The target is a lipoprotein from Algoriphagus, possibly a single domain of it.

Target sequence: MKINYLVAFATMLVFSFSCQEKENPIQACGVENPVANLTWLNERVEELESTEFGRNYSYISEVLYQGQTLFMEGNCCPNCNSVFTYYDCQGNLFEDEIASTEVTENKLIWKSESSLCTVGE

Starting nanobody sequence: QVQLQESGGGLVQAGGSLRLSCAVSGIWSSINYIYWYRQAPGKQRELVAIIFMNGFPDYADSAKGRFTISRDNTKNTVYLQMDNLKPEDTAVYYCNARSSRAQYWGQGTQVTVSS

All structures and effects on binding reported here come from computation, not experiment.

The first variant combines S100D and A102M, which are predicted to weaken affinity greatly relative to the baseline, the best design so far and here the starting nanobody. In CDR3, S100 lightly contacts target V83 through Y86 and F94, while A102 grazes target L93. The variant cannot be placed reliably on the target, so neither mutation can be singled out, and neither is kept.

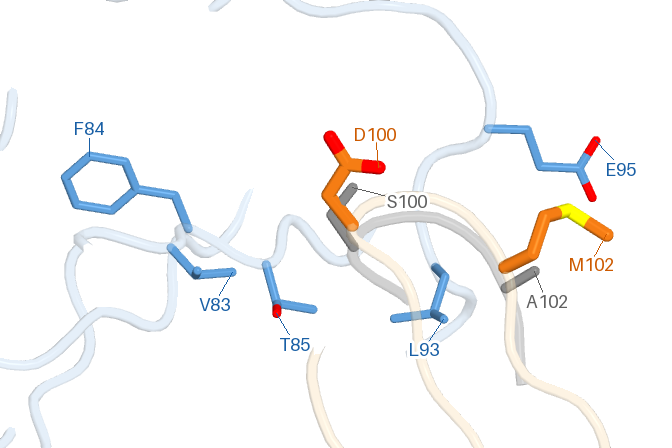
S100D and A102M near target V83, F84, T85, L93 and E95, with old side chains gray, new ones orange and target residues blue. These views use one predicted model apiece and draw its polar contacts as dashes; only those that persist from model to model count as bonds in the text.

The D58Q/Q103E variant is expected to bind far worse. In the baseline, CDR2 residue D58 hydrogen-bonds to target T51 and the backbone of target F53 and packs against both, while CDR3 residue Q103 rests on target L93. Both sites may be disturbed, but the modelled complex is too uncertain to show how.

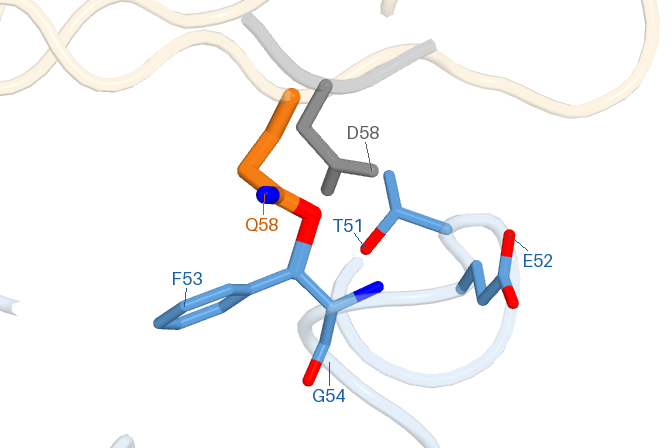
D58Q beside target T51, E52, F53 and G54.

Compared with the baseline, the Y33D/F52Y variant has much poorer computed binding. Y33 in CDR1 only brushes target N75 and V83, whereas F52 in CDR2 lies against the ring of target F53. The mutations add a charge and a hydroxyl near nonpolar side chains, a plausible cost that remains unconfirmed without a dependable structure.

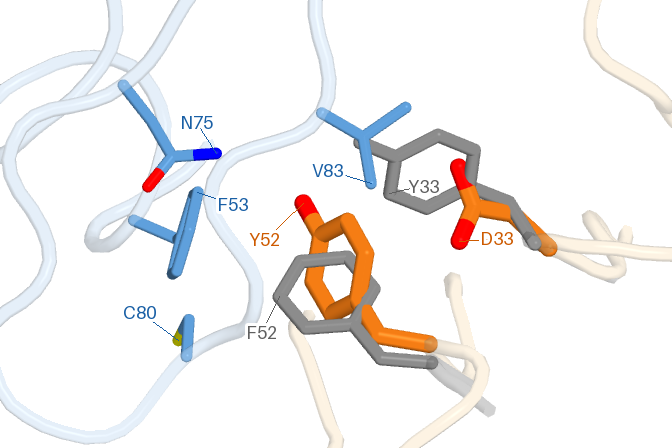
Y33D and F52Y with target F53, N75, C80 and V83.

The binder with A102G and Q103Y is predicted to bind far less avidly than the baseline. Both original residues sit by target L93, with Q103 making the firmer contact. Glycine could loosen CDR3 and tyrosine could crowd the site, but no clear binding mode emerges to distinguish these possibilities.

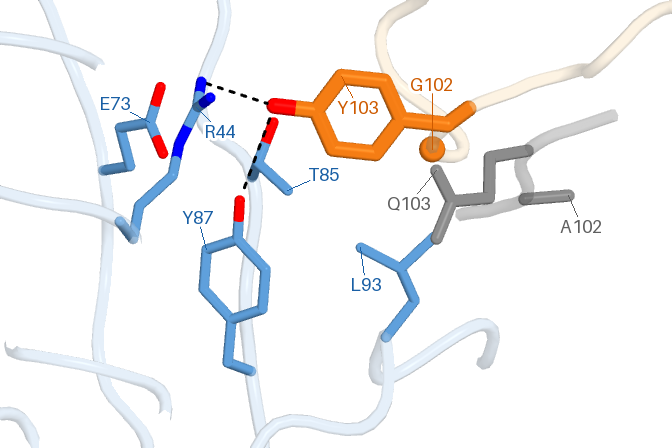
A102G and Q103Y with target R44, E73, T85, Y87 and L93.

Modelling places Q103V alone far below the baseline. Its docking is uncertain, but the single mutation shows that this position is sensitive. The short, branched valine may be unable to lie against target L93 as glutamine does.

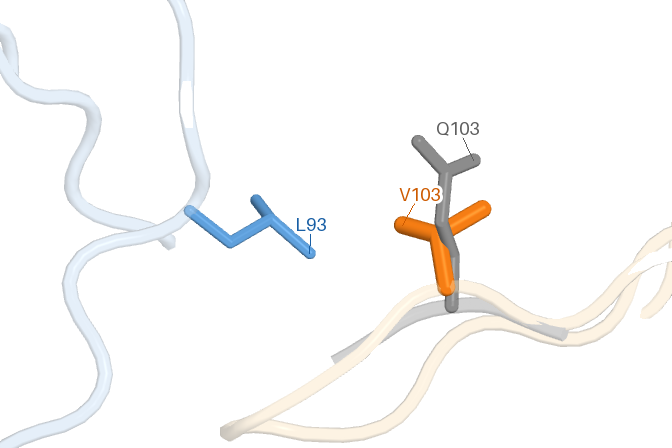
Q103V next to target L93, with the variant superimposed on the baseline pose.

After D58H and R101K, predicted affinity is much lower. Histidine replaces the aspartate that bonds to target T51 and F53, and lysine replaces a CDR3 arginine lying against target E95 and E97. Lysine preserves the positive charge suited to that acidic patch, but the variant has no trustworthy placement and the two effects cannot be separated.

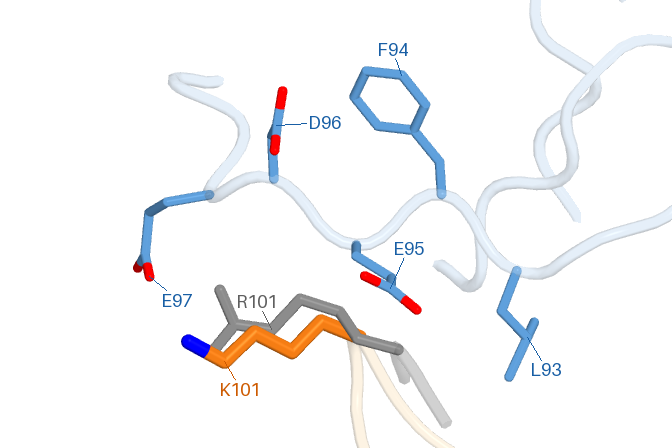
R101K alongside target L93, F94, E95, D96 and E97.

D58E on its own sharply weakens predicted affinity. Glutamate retains the negative charge and adds just one methylene, yet the complex is no longer well defined. This suggests that the hydrogen bonds to target T51 and the F53 backbone depend on the reach of the side chain, and that charge is not enough.

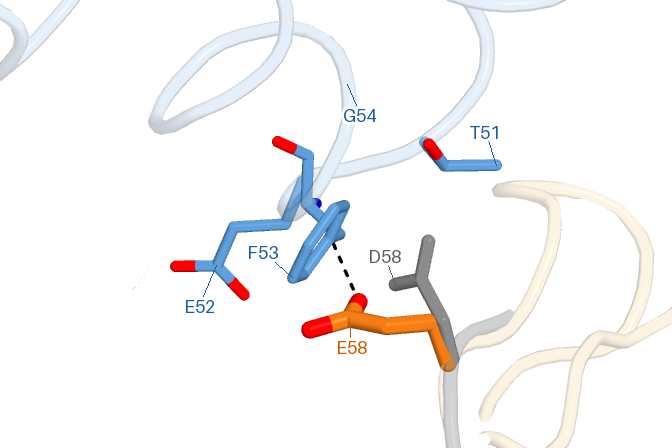
D58E with target T51, E52, F53 and G54.

The D58S variant is expected to bind worse than the baseline. Serine keeps the backbone hydrogen bond and packing at target F53 but loses hold of target T51. New hydrogen bonds, from binder N54 to the target N79 backbone and from binder R98 to target Y87, evidently do not compensate. A short polar residue appears to do part of aspartate's job, at less cost than glutamate.

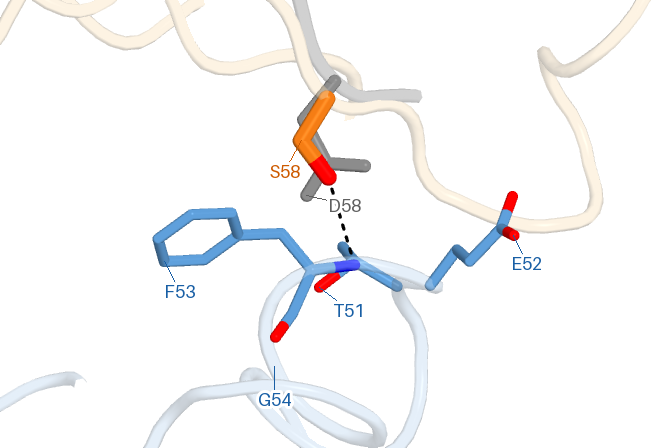
D58S facing target T51, E52, F53 and G54.

Taken alone against the baseline, F52Y has poorer computed binding. Tyrosine still packs against target F53, so the contacts do not explain the loss, although the hydroxyl may be poorly accommodated. The larger drop for Y33D/F52Y suggests that Y33D adds a penalty in that pair.

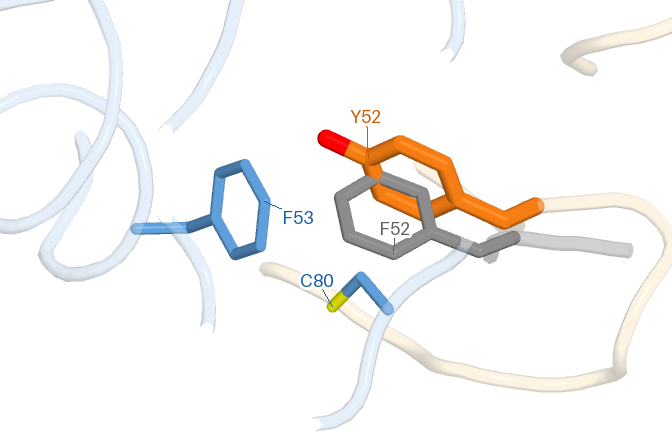
F52Y near target F53 and C80.

The binder with F52L is predicted to bind much less avidly than the baseline. Leucine contacts target F53 and C80, and binder N54 gains a hydrogen bond to the target N79 backbone. Binder D58 also bonds to the backbone of target E52, but now sits near that residue's like charge. Together with F52Y, this points to a preference for an unsubstituted aromatic ring at binder position 52.

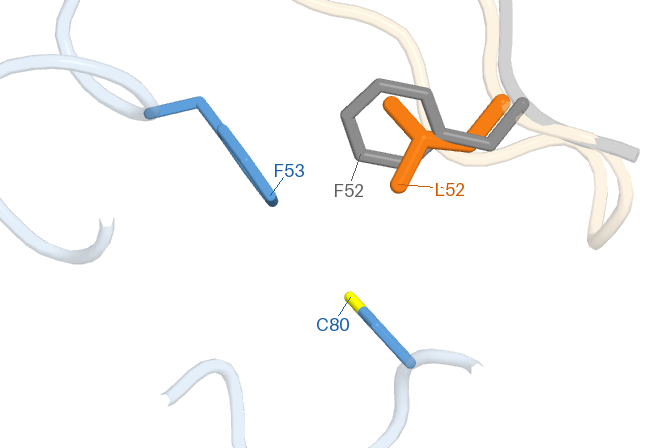
F52L near target F53 and C80.

Modelling puts Y33S about level with the baseline, and the mutation is not adopted. Serine gives up tyrosine's glancing contacts with target N75 and V83 and forms no stable ones of its own. The tyrosine ring therefore seems to contribute little in the starting design.

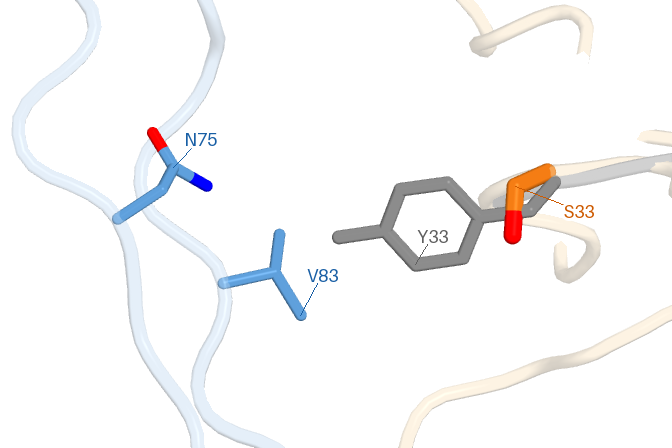
Y33S with target N75 and V83.

With Y35E and S100Y, computed affinity is far lower. The first mutation removes the CDR1 tyrosine that hydrogen-bonds to target R44, and the second puts a bulky ring where serine skims target V83 through Y86. Glutamate could in principle pair with the arginine, but no credible complex supports this, and either mutation may be responsible.

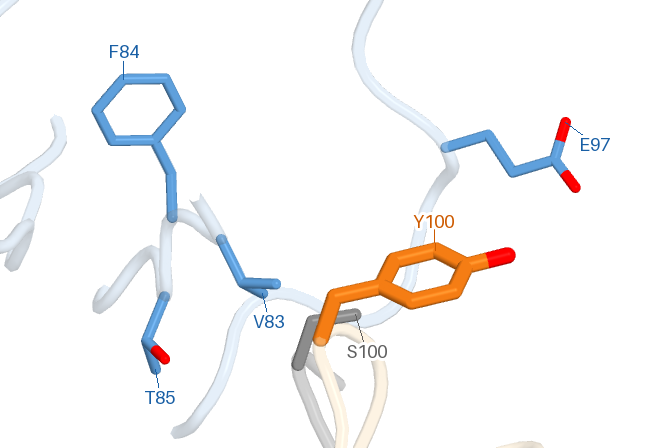
S100Y beside target V83, F84, T85 and E97.

Combining D58S with Q103S weakens predicted affinity. S58 again holds target F53 but not T51, and S103 only just reaches target L93. Binder L47 shifts from target E47 to T51, binder N54 bonds to the target N79 backbone, and binder F56 gains packing against target C80. D58S alone also falls below the baseline, so the contribution of Q103S is unclear.

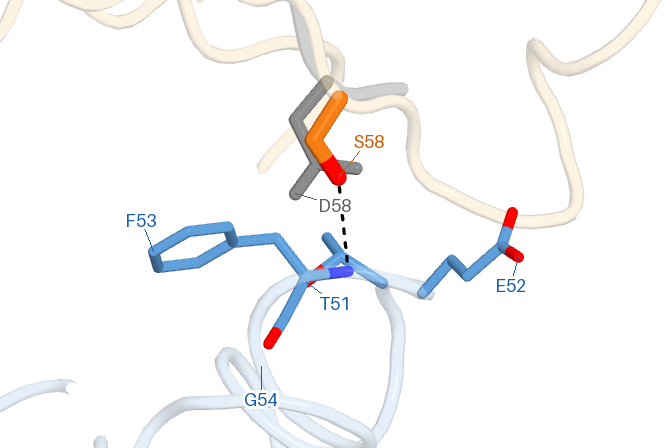
D58S in the double variant, with target T51, E52, F53 and G54.

The R98H/S100G variant is expected to bind far worse. CDR3 residue R98 lies near target R44, so histidine might ease a repulsion, while glycine removes the small side chain by target V83 through Y86 and frees the backbone. The binding geometry is unresolved, and the loss cannot be assigned to either mutation.

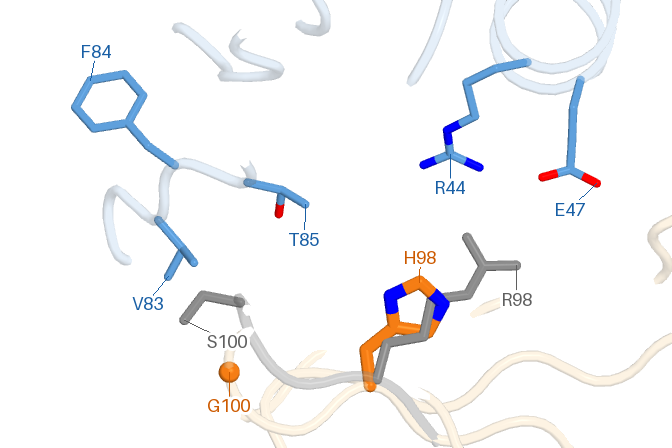
R98H and S100G overlaid on the baseline pose, with target R44, E47, V83, F84 and T85.

Against the baseline, still the starting design, R98E shows much poorer computed binding. Charge reversal might seem to suit target R44, yet the variant finds no convincing orientation. Target E47 is also nearby and could repel glutamate, so a single like-charge pair may be a poor guide to the local electrostatics.

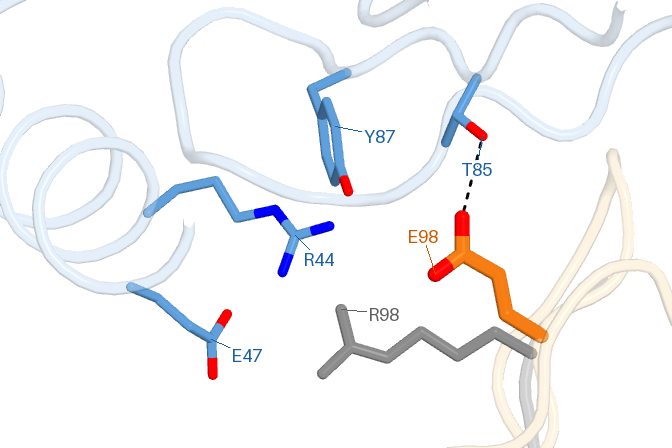
R98E among target R44, E47, T85 and Y87.

The binder with A102R is predicted to bind more avidly than the baseline. Alanine only grazes target L93, whereas arginine keeps that contact and extends to target E95. Both contacts are light, so the gain plausibly reflects attraction to the acidic target loop from E95 to E97. A102R is carried forward in the new baseline.

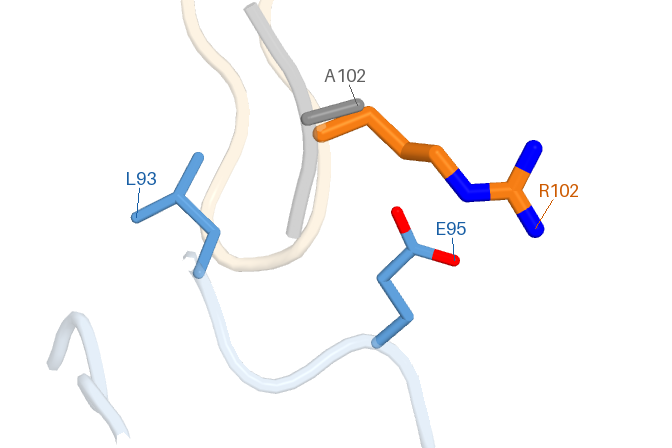
A102R beside target L93 and E95.

Modelling ranks Y33V below this baseline. With A102R present, Y33 packs against target V83, whereas valine makes no lasting target contact. Binder D58 also trades its packing on target T51 for a backbone hydrogen bond to the like-charged target E52, and binder K64 comes close to target R55. Since Y33S is neutral in the starting design, the ring may matter only once it packs, or these other shifts may account for the loss.

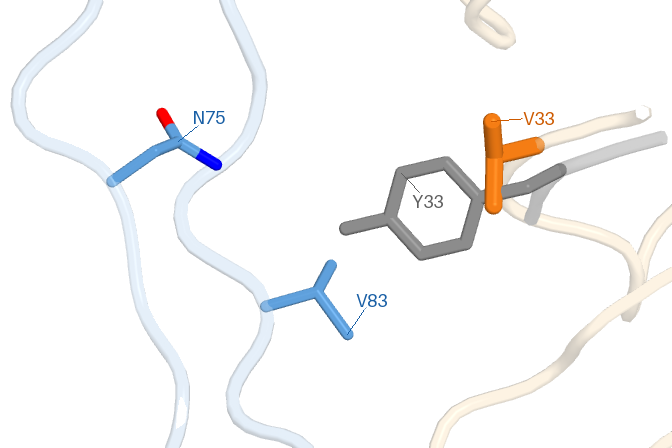
Y33V with target N75 and V83.

After Y33W and F56I are added to the A102R baseline, predicted affinity is higher. Tryptophan maintains the packing against target V83 with a broader ring. In CDR2, isoleucine gives up phenylalanine's contact with target F53 and lightly meets target N79 and C80. Better coverage of V83 could explain the gain, but neither mutation is tested alone. Both are kept.

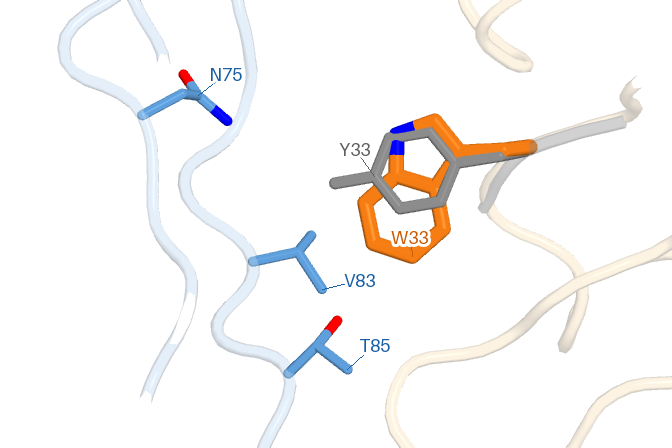
Y33W with target N75, V83 and T85.

The best design overall carries Y33W, F56I and A102R. It is predicted to bind far better than the starting nanobody, and its interface is modelled with confidence.

Final sequence: QVQLQESGGGLVQAGGSLRLSCAVSGIWSSINWIYWYRQAPGKQRELVAIIFMNGIPDYADSAKGRFTISRDNTKNTVYLQMDNLKPEDTAVYYCNARSSRRQYWGQGTQVTVSS

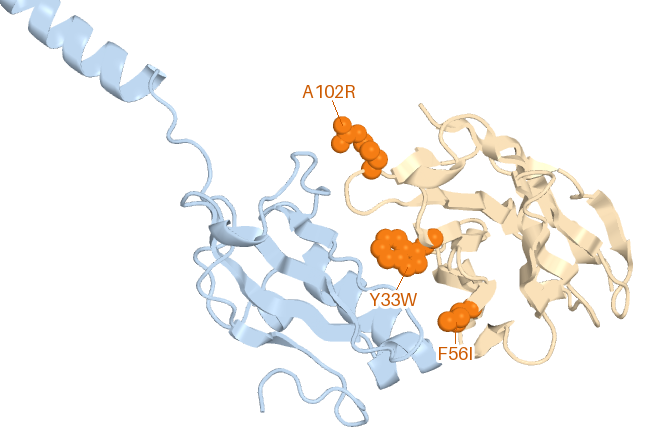
The final complex, with the target pale blue, the binder pale orange and the side chains that differ from the start as orange spheres.

For this target, the predictions favor a precise fit to the segment from S50 to R55. Binder position 58 does best as aspartate, bonding to target T51 and the F53 backbone, and position 52 as phenylalanine against target F53. Framework residues D61 and K64 form salt bridges with target R55 and E52, respectively, while binder Y37 and L47 engage target E47 and binder Y35 bonds to target R44. None of these supporting residues is varied alone.

Toward the target's acidic E95 to E97 loop, the predictions favor positive CDR3 side chains. In the final model, binder R101 and R102 both pack against target E95, and R101 also bonds to its backbone. Glutamine at binder position 103 suits target L93, and a large aromatic at position 33 suits target V83, with tryptophan favored in combination with binder I56. The predictions argue against lengthening or shortening binder D58, replacing F52 with tyrosine or leucine, placing valine at 103 and reversing the charge of R98. Mutations of binder S100 also accompany large predicted losses, though always alongside another change.